# Substitutions in a minibinder against a DUF6894 protein

The target was a DUF6894 domain-containing protein from Methylobacteriaceae.

Target sequence: MPRFFIDYQDGDHSLRDDDGDEYPSVEAARDAAIAALPDVGREAPPRDGRRRFAAYIRDEKGERLCTVTLNLEATCDPDRQEPNG

Starting binder: NNPTEPESLPAARERLLAAVDEAEGLEGRVEQTFLIPDFDEDYALDIIETIIDRIAEKGNNEITAIVIIELVRDKNGELVRRVTFIFEWKIPPN

A model of the two together, with the target as the first chain:
């Protein structure tokens, strides 16, 4: 089975996958990265009202094949009203 | 869109799936805003995974999800989440 590397970025912090894992296809590696996104979001809520996660799937040659990005933005202003409220 | 009526998260999920399914071409964008009185962060994260998965199944390999969550008061003074989901995708050429 081919080997793919899933790198993660969480704001200014990067986690490079130096070991990789074997997957039957790039699509399987992509699906694994997508499945991890909700867990990352649950563990690290937005600190500045904004949080960016990205997953990058690389092949053995180091070429980036897929990118999945999740930007979370939260505003907590309970005094704010909707325009017609 | 500027919603004035509340929607459940399951209903928002179905509308986002339909919008993604109707989008055609090598690049696409879906943007929808909802008023979610019973907002559940875990459910919303599962929606994001579901929609990204659906986009990826079409062969798209550059996918961006942007979710904006605002805590606002409605016209009755009740707290409600105003949630905007934006999904952008493309299939890089070659």

All structures and binding effects described here were computed rather than measured.

## 1. V67L

Given V67L, predicted binding stayed about level, and the starting design remained the running best. In the binder's second strand, Val67 made backbone hydrogen bonds with target Asn71 and Glu73. Leucine kept these, and its longer side chain also reached target Leu72, but the added hydrophobic contact brought no clear benefit.

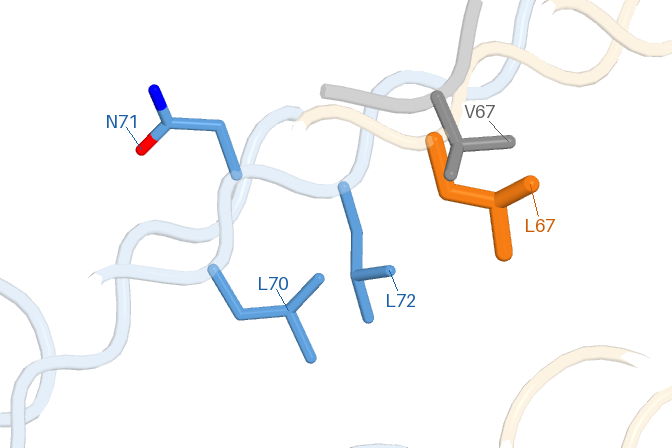
V67L beside target Leu70, Asn71 and Leu72, with the old side chain in gray, the new one in orange and target residues in blue. Only one of the repeated predictions is pictured each time, with dashes for its possible hydrogen bonds; the text follows the consensus of the predictions, so the two can differ.

## 2. I48V+L71Q+R73N

Judged against the running best, I48V+L71Q+R73N diminished predicted binding. Ile48, in the binder's second helix, had rested against target Leu70. On the second strand, binder Leu71 had shared a backbone hydrogen bond with target Thr75, while binder Arg73 had no steady partner. The variant could not be placed reliably, so a loss of hydrophobic packing from the shorter valine or polar glutamine was only a possible explanation.

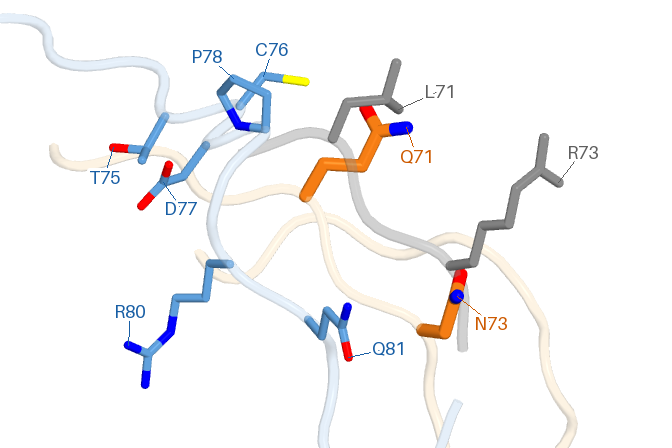
L71Q and R73N with target Thr75, Cys76, Asp77 and Pro78.

## 3. I69A+E70D+L71A

In the modelled complex, I69A+E70D+L71A bound far less favorably than the running best. Binder Ile69 and Leu71 had paired with the target backbone around Glu73 and Thr75, and binder Glu70 had grazed that threonine. No dependable binding geometry emerged. Alanine and aspartate favor strands less than the residues they replaced, so the substitutions may have loosened the pairing even though the backbone groups remained available.

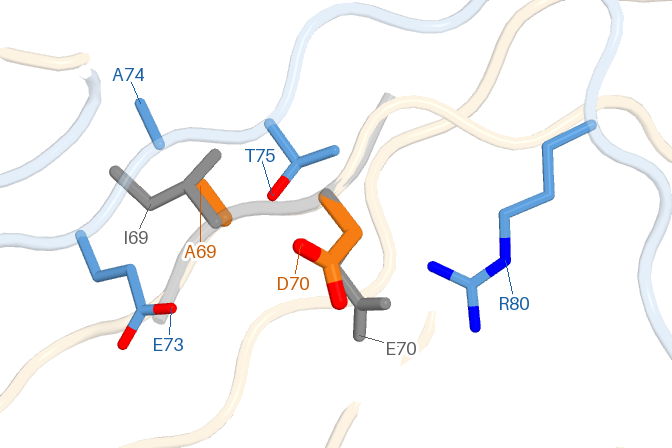
I69A and E70D, overlaid on the earlier design's pose, with target Glu73, Ala74, Thr75 and Arg80.

## 4. E49N+D74E+R82V

With E49N+D74E+R82V swapped in, the design ended up a far weaker predicted binder. Glu49, on the binder's second helix, had leaned on target Pro38, whereas binder Asp74 and Arg82, in the second and third strands, had no lasting target contact. The new arrangement was uncertain, and lost packing could not be distinguished from an effect on the binder's own fold.

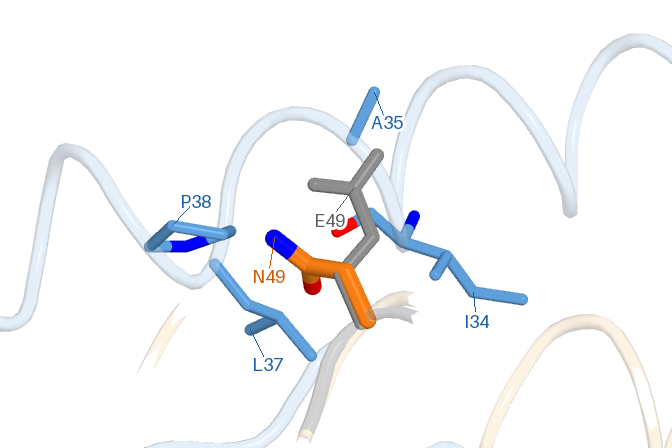
E49N, overlaid on the earlier design's pose, with target Ile34, Ala35, Leu37 and Pro38.

## 5. L45I+N61V+A65V

Computed binding dropped sharply with L45I+N61V+A65V. The binder's helical Leu45 had lain against target Pro38 and Arg42. Binder Asn61 and Ala65 had both paired with the target strand, and the asparagine had also touched target Cys66 and hydrogen-bonded to the backbone of target Leu65. Each replacement branched close to the backbone, which might have crowded the interface, but there was no trustworthy structure to confirm this.

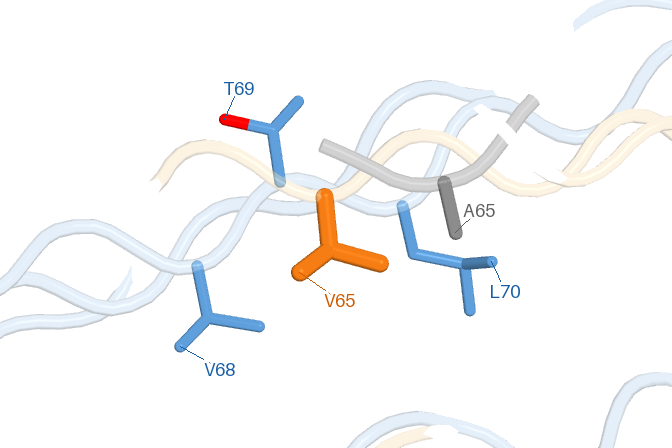
A65V with target Val68, Thr69 and Leu70.

## 6. E70R+L71R+R82E

Relative to the running best, E70R+L71R+R82E greatly diminished modelled binding. Binder Glu70 and Leu71 had both sat by target Thr75, and binder Arg82 had no regular contact. The variant reversed two charges and introduced another, and its position on the target was unresolved. Repulsion between the new arginines and nearby target Arg80 was conceivable, as was a disturbed binder sheet.

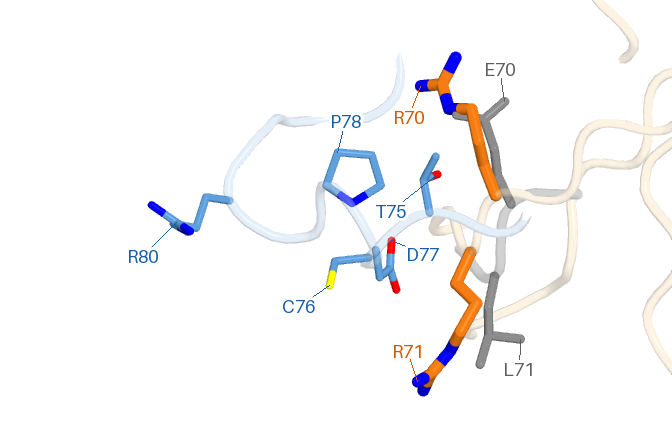
L71R and E70R with target Thr75, Cys76, Asp77, Pro78 and Arg80.

## 7. A65R+E70Y

The A65R+E70Y variant was predicted to bind less favorably than the running best. Binder Ala65 had made backbone hydrogen bonds with target Thr69 and Asn71, while binder Glu70 had only brushed the target. The new contacts could not be assigned with confidence. Together with variant 5, this suggested limited room at binder position 65, although neither variant changed it alone.

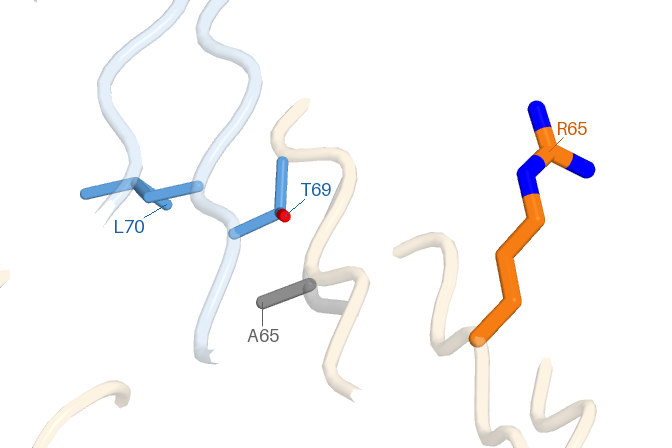
A65R, overlaid on the earlier design's pose, with target Thr69 and Leu70.

## 8. A56T

Swapping in A56T left a far weaker binder in the predictions, so the starting design was still the running best. Ala56, in the binder's second helix, had nestled against target Arg30. Here the loss belonged to one substitution, though no reliable complex was obtained. Threonine is bulkier than alanine and less comfortable in a helix, and either property could have spoiled the close approach of the helices.

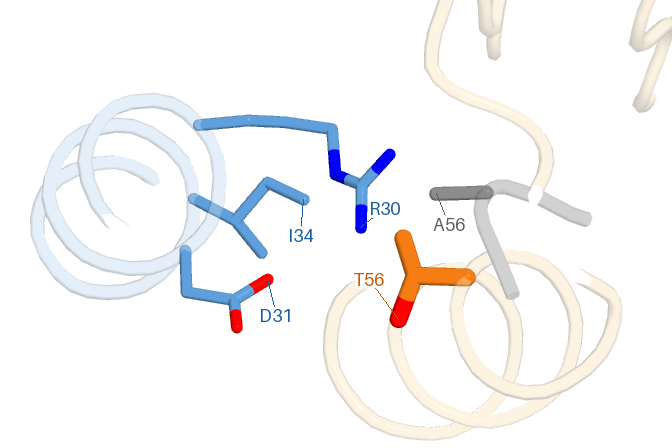
A56T with target Arg30, Asp31 and Ile34.

## 9. I52M+I66T

Given I52M+I66T, predicted binding rose greatly, and this variant became the running best. On the binder's second helix, Met52 contacted target Ile34 and Val68 just as isoleucine had, perhaps fitting more easily with its flexible, unbranched chain. On the second strand, binder Thr66 kept isoleucine's packing against target Asn71 and added a hydrogen bond to it. Threonine plausibly suited that site by offering a hydroxyl to a polar neighbor while retaining a strand-friendly shape. Neither substitution could be credited separately.

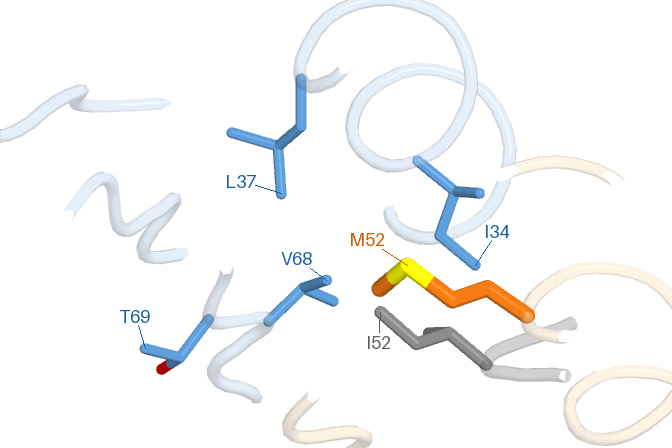
I52M with target Ile34, Leu37, Val68 and Thr69.

## 10. E49I+E70K+R82K

Judged against the new running best, E49I+E70K+R82K reduced computed binding. Binder Glu49 had been resting on target Ala35, and isoleucine met target Ile34 instead. Binder Lys70 only skimmed target Thr75, and binder Lys82, like the arginine before it, had no stable contact. These small shifts did not clearly explain the loss.

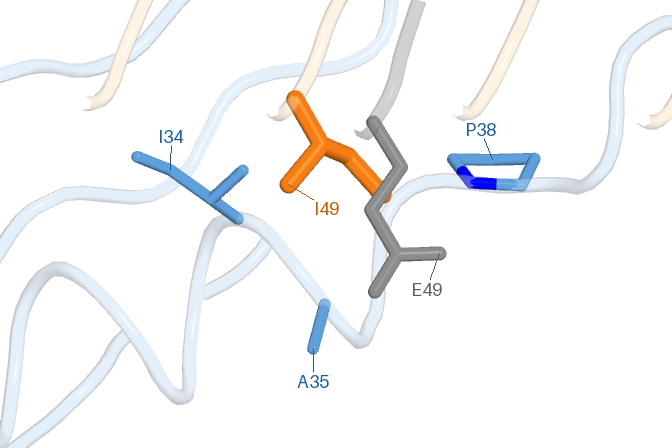
E49I with target Ile34, Ala35 and Pro38.

## 11. N60A+V67L+K75H

In the modelled complex, N60A+V67L+K75H bound more favorably than the running best, and all three substitutions were carried forward. The binder's loop residue Asn60 had lain against target Glu27, whereas alanine just reached target Arg30. Binder Leu67 preserved the strand pairing and a contact with target Leu72 that valine by now also made. Binder loop position 75 still had no steady partner.

Elsewhere, binder Asn61 gained a hydrogen bond to the backbone of target Leu65, while binder Leu45 and Ile48 lost their packing against target Pro38 and Leu70, respectively. This mixed picture left the gain unexplained, especially as V67L alone had been neutral.

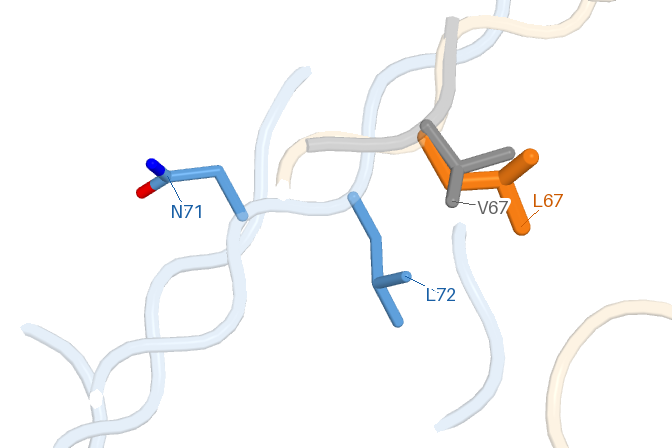
V67L with target Asn71 and Leu72.

## 12. E49A+E70Y+R73P

With E49A+E70Y+R73P in place, the design came out a weaker predicted binder. Binder Ala49 kept glutamate's contact with target Pro38 but lost target Ala35, and binder Tyr70 settled more fully against target Thr75. Binder Leu45, Met52 and Ile69 also picked up packing, so added contacts did not guarantee improvement. Binder position 73 had no steady contact before or after, though proline might have strained its strand.

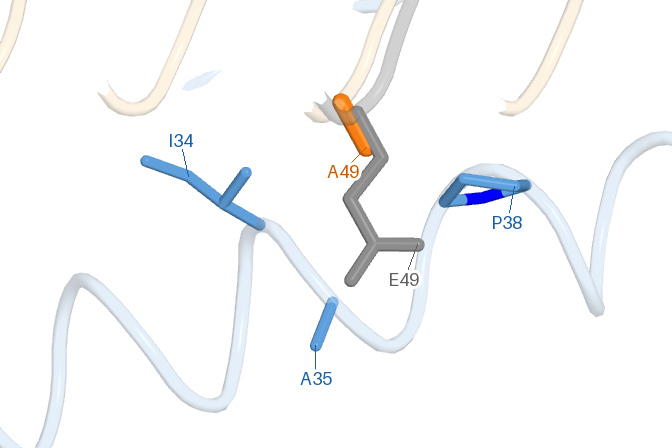
E49A with target Ile34, Ala35 and Pro38.

## 13. L45M

Computed binding held roughly level with L45M, which was not kept. Binder Leu45 had contacted target Arg42, and methionine extended this to target Pro38 and Gly41. Meanwhile, binder Asp42 lost a backbone hydrogen bond to target Arg42, which may have offset the broader packing.

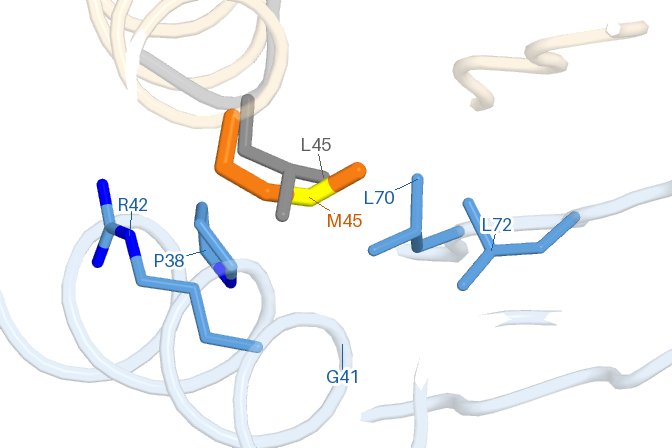
L45M with target Pro38, Gly41, Arg42, Leu70 and Leu72.

## 14. D53N

Compared with the running best, D53N conferred no clear change in predicted binding and was not retained. The binder's helical Asp53 had sat near the similarly negative target Asp31. Neutral asparagine lightly touched target Asp31 and Ile34, and binder Leu45 regained target Pro38. The apparent repulsion had probably cost little.

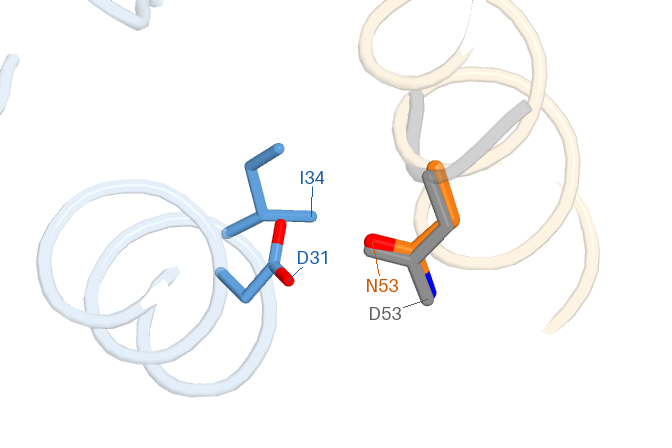
D53N with target Asp31 and Ile34.

## 15. I63Y+L71K

The I63Y+L71K variant bound less favorably than the running best in the calculations. Binder Tyr63 kept isoleucine's strand pairing and contact with target Val68, and added target Arg30 and Cys66. Binder position 71 made only glancing contacts either way. However, binder Met52 lost target Val68, and binder Ala56 and Asn61 lost hydrogen bonds to target Arg30 and Leu65, respectively. The large ring may have displaced its neighbors, although the lysine could also have contributed.

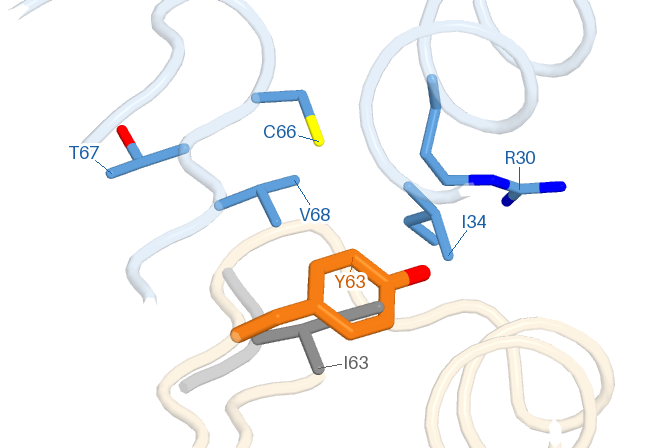
I63Y with target Arg30, Ile34, Cys66, Thr67 and Val68.

## 16. E41Y

Swapping in E41Y produced a stronger predicted binder, which became the running best. Glu41, in the binder's second helix, had scarcely reached the target's loop residues Pro45 and Pro46. Tyrosine lay against both prolines and target Gly41, and hydrogen-bonded to that glycine's backbone. Aromatic rings sit well against proline, so this combination of packing and a polar anchor probably accounted for the gain.

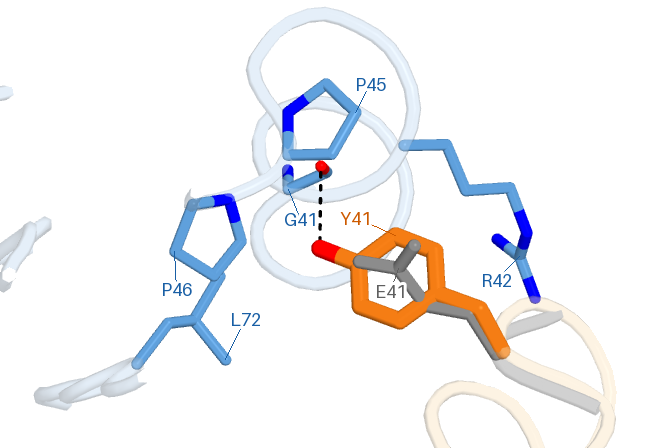
E41Y with target Gly41, Arg42, Pro45, Pro46 and Leu72.

## 17. N61Q+I68T

Given N61Q+I68T, modelled binding stayed about level, and the running best stood. Binder Gln61 kept asparagine's contact with target Cys66 and its backbone pairing with target Thr67. Binder Thr68 met target Glu73 as isoleucine had. Both strand substitutions thus preserved the existing contacts, consistent with the outcome.

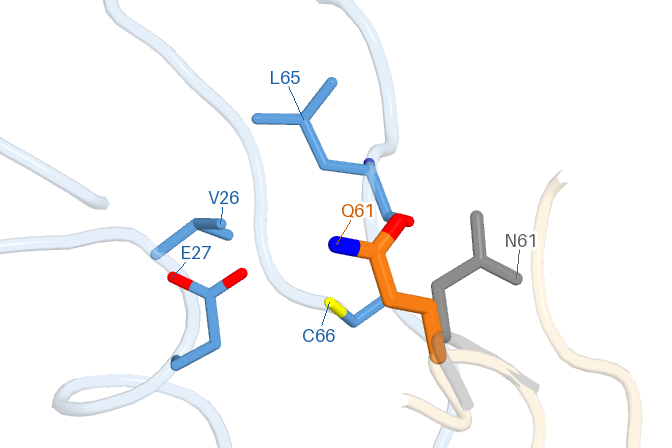
N61Q with target Val26, Glu27, Leu65 and Cys66.

## 18. E62Y+L71P+R73V

Against the running best, E62Y+L71P+R73V made no appreciable difference to predicted binding and was not adopted. Binder Tyr62 rested on target Thr67, which glutamate had only grazed. Binder Pro71, lacking an amide hydrogen, lost leucine's backbone bond with target Thr75, and packed against target Thr75 and Asp77 in place of Pro78. Binder Val73 lost arginine's faint contact with target Pro78. Gains and losses may have balanced.

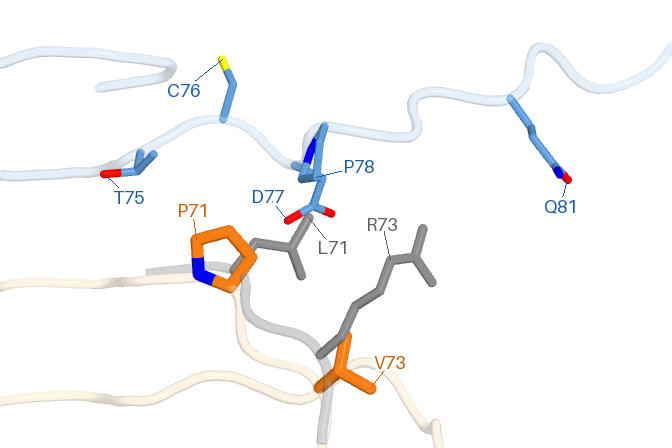
L71P and R73V with target Thr75, Cys76, Asp77, Pro78 and Gln81.

## The overall best and what the predictions favored

Variant 16 was the overall best, carrying E41Y+I52M+N60A+I66T+V67L+K75H. Its predicted binding was far better than that of the start, and its interface was modelled with confidence.

Final binder: NNPTEPESLPAARERLLAAVDEAEGLEGRVEQTFLIPDFDYDYALDIIETIMDRIAEKGANEITATLIIELVRDHNGELVRRVTFIFEWKIPPN

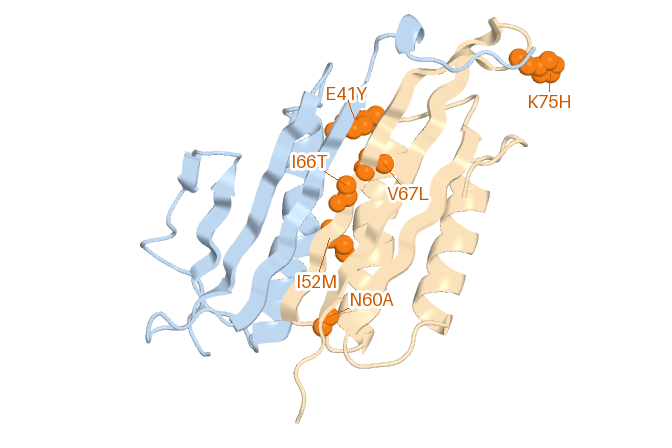
The whole final complex, with the target in pale blue, the binder in pale orange and side chains that differ from the start as orange spheres.

The predictions favored a binder strand, spanning positions 61 to 71, whose backbone paired with the target from Thr67 to Thr75. The best design had a small alanine at binder position 65 and aliphatic side chains at 63, 67 and 69. Its Thr66 offered a hydroxyl to target Asn71.

Alongside that strand, they favored a helix with an aromatic hydrogen-bond donor at binder position 41, facing target Gly41, Pro45 and Pro46, and a small alanine at binder position 56, against target Arg30. Single substitutions supported both preferences. Between them, binder position 45 accepted leucine or methionine, and binder Asp42 and Asp46 formed salt bridges with target Arg42. Binder Met52, favored jointly with Thr66, supplied a flexible hydrophobic chain to target Ile34 and Val68.

The predictions disfavored threonine at binder position 56. More tentatively, since these came in combinations, they argued against enlarging binder positions 63 or 65, replacing binder Glu49, or trimming binder positions 69 to 71 together. Extra packing was best sought where it left the existing strand pairing and helix contacts intact.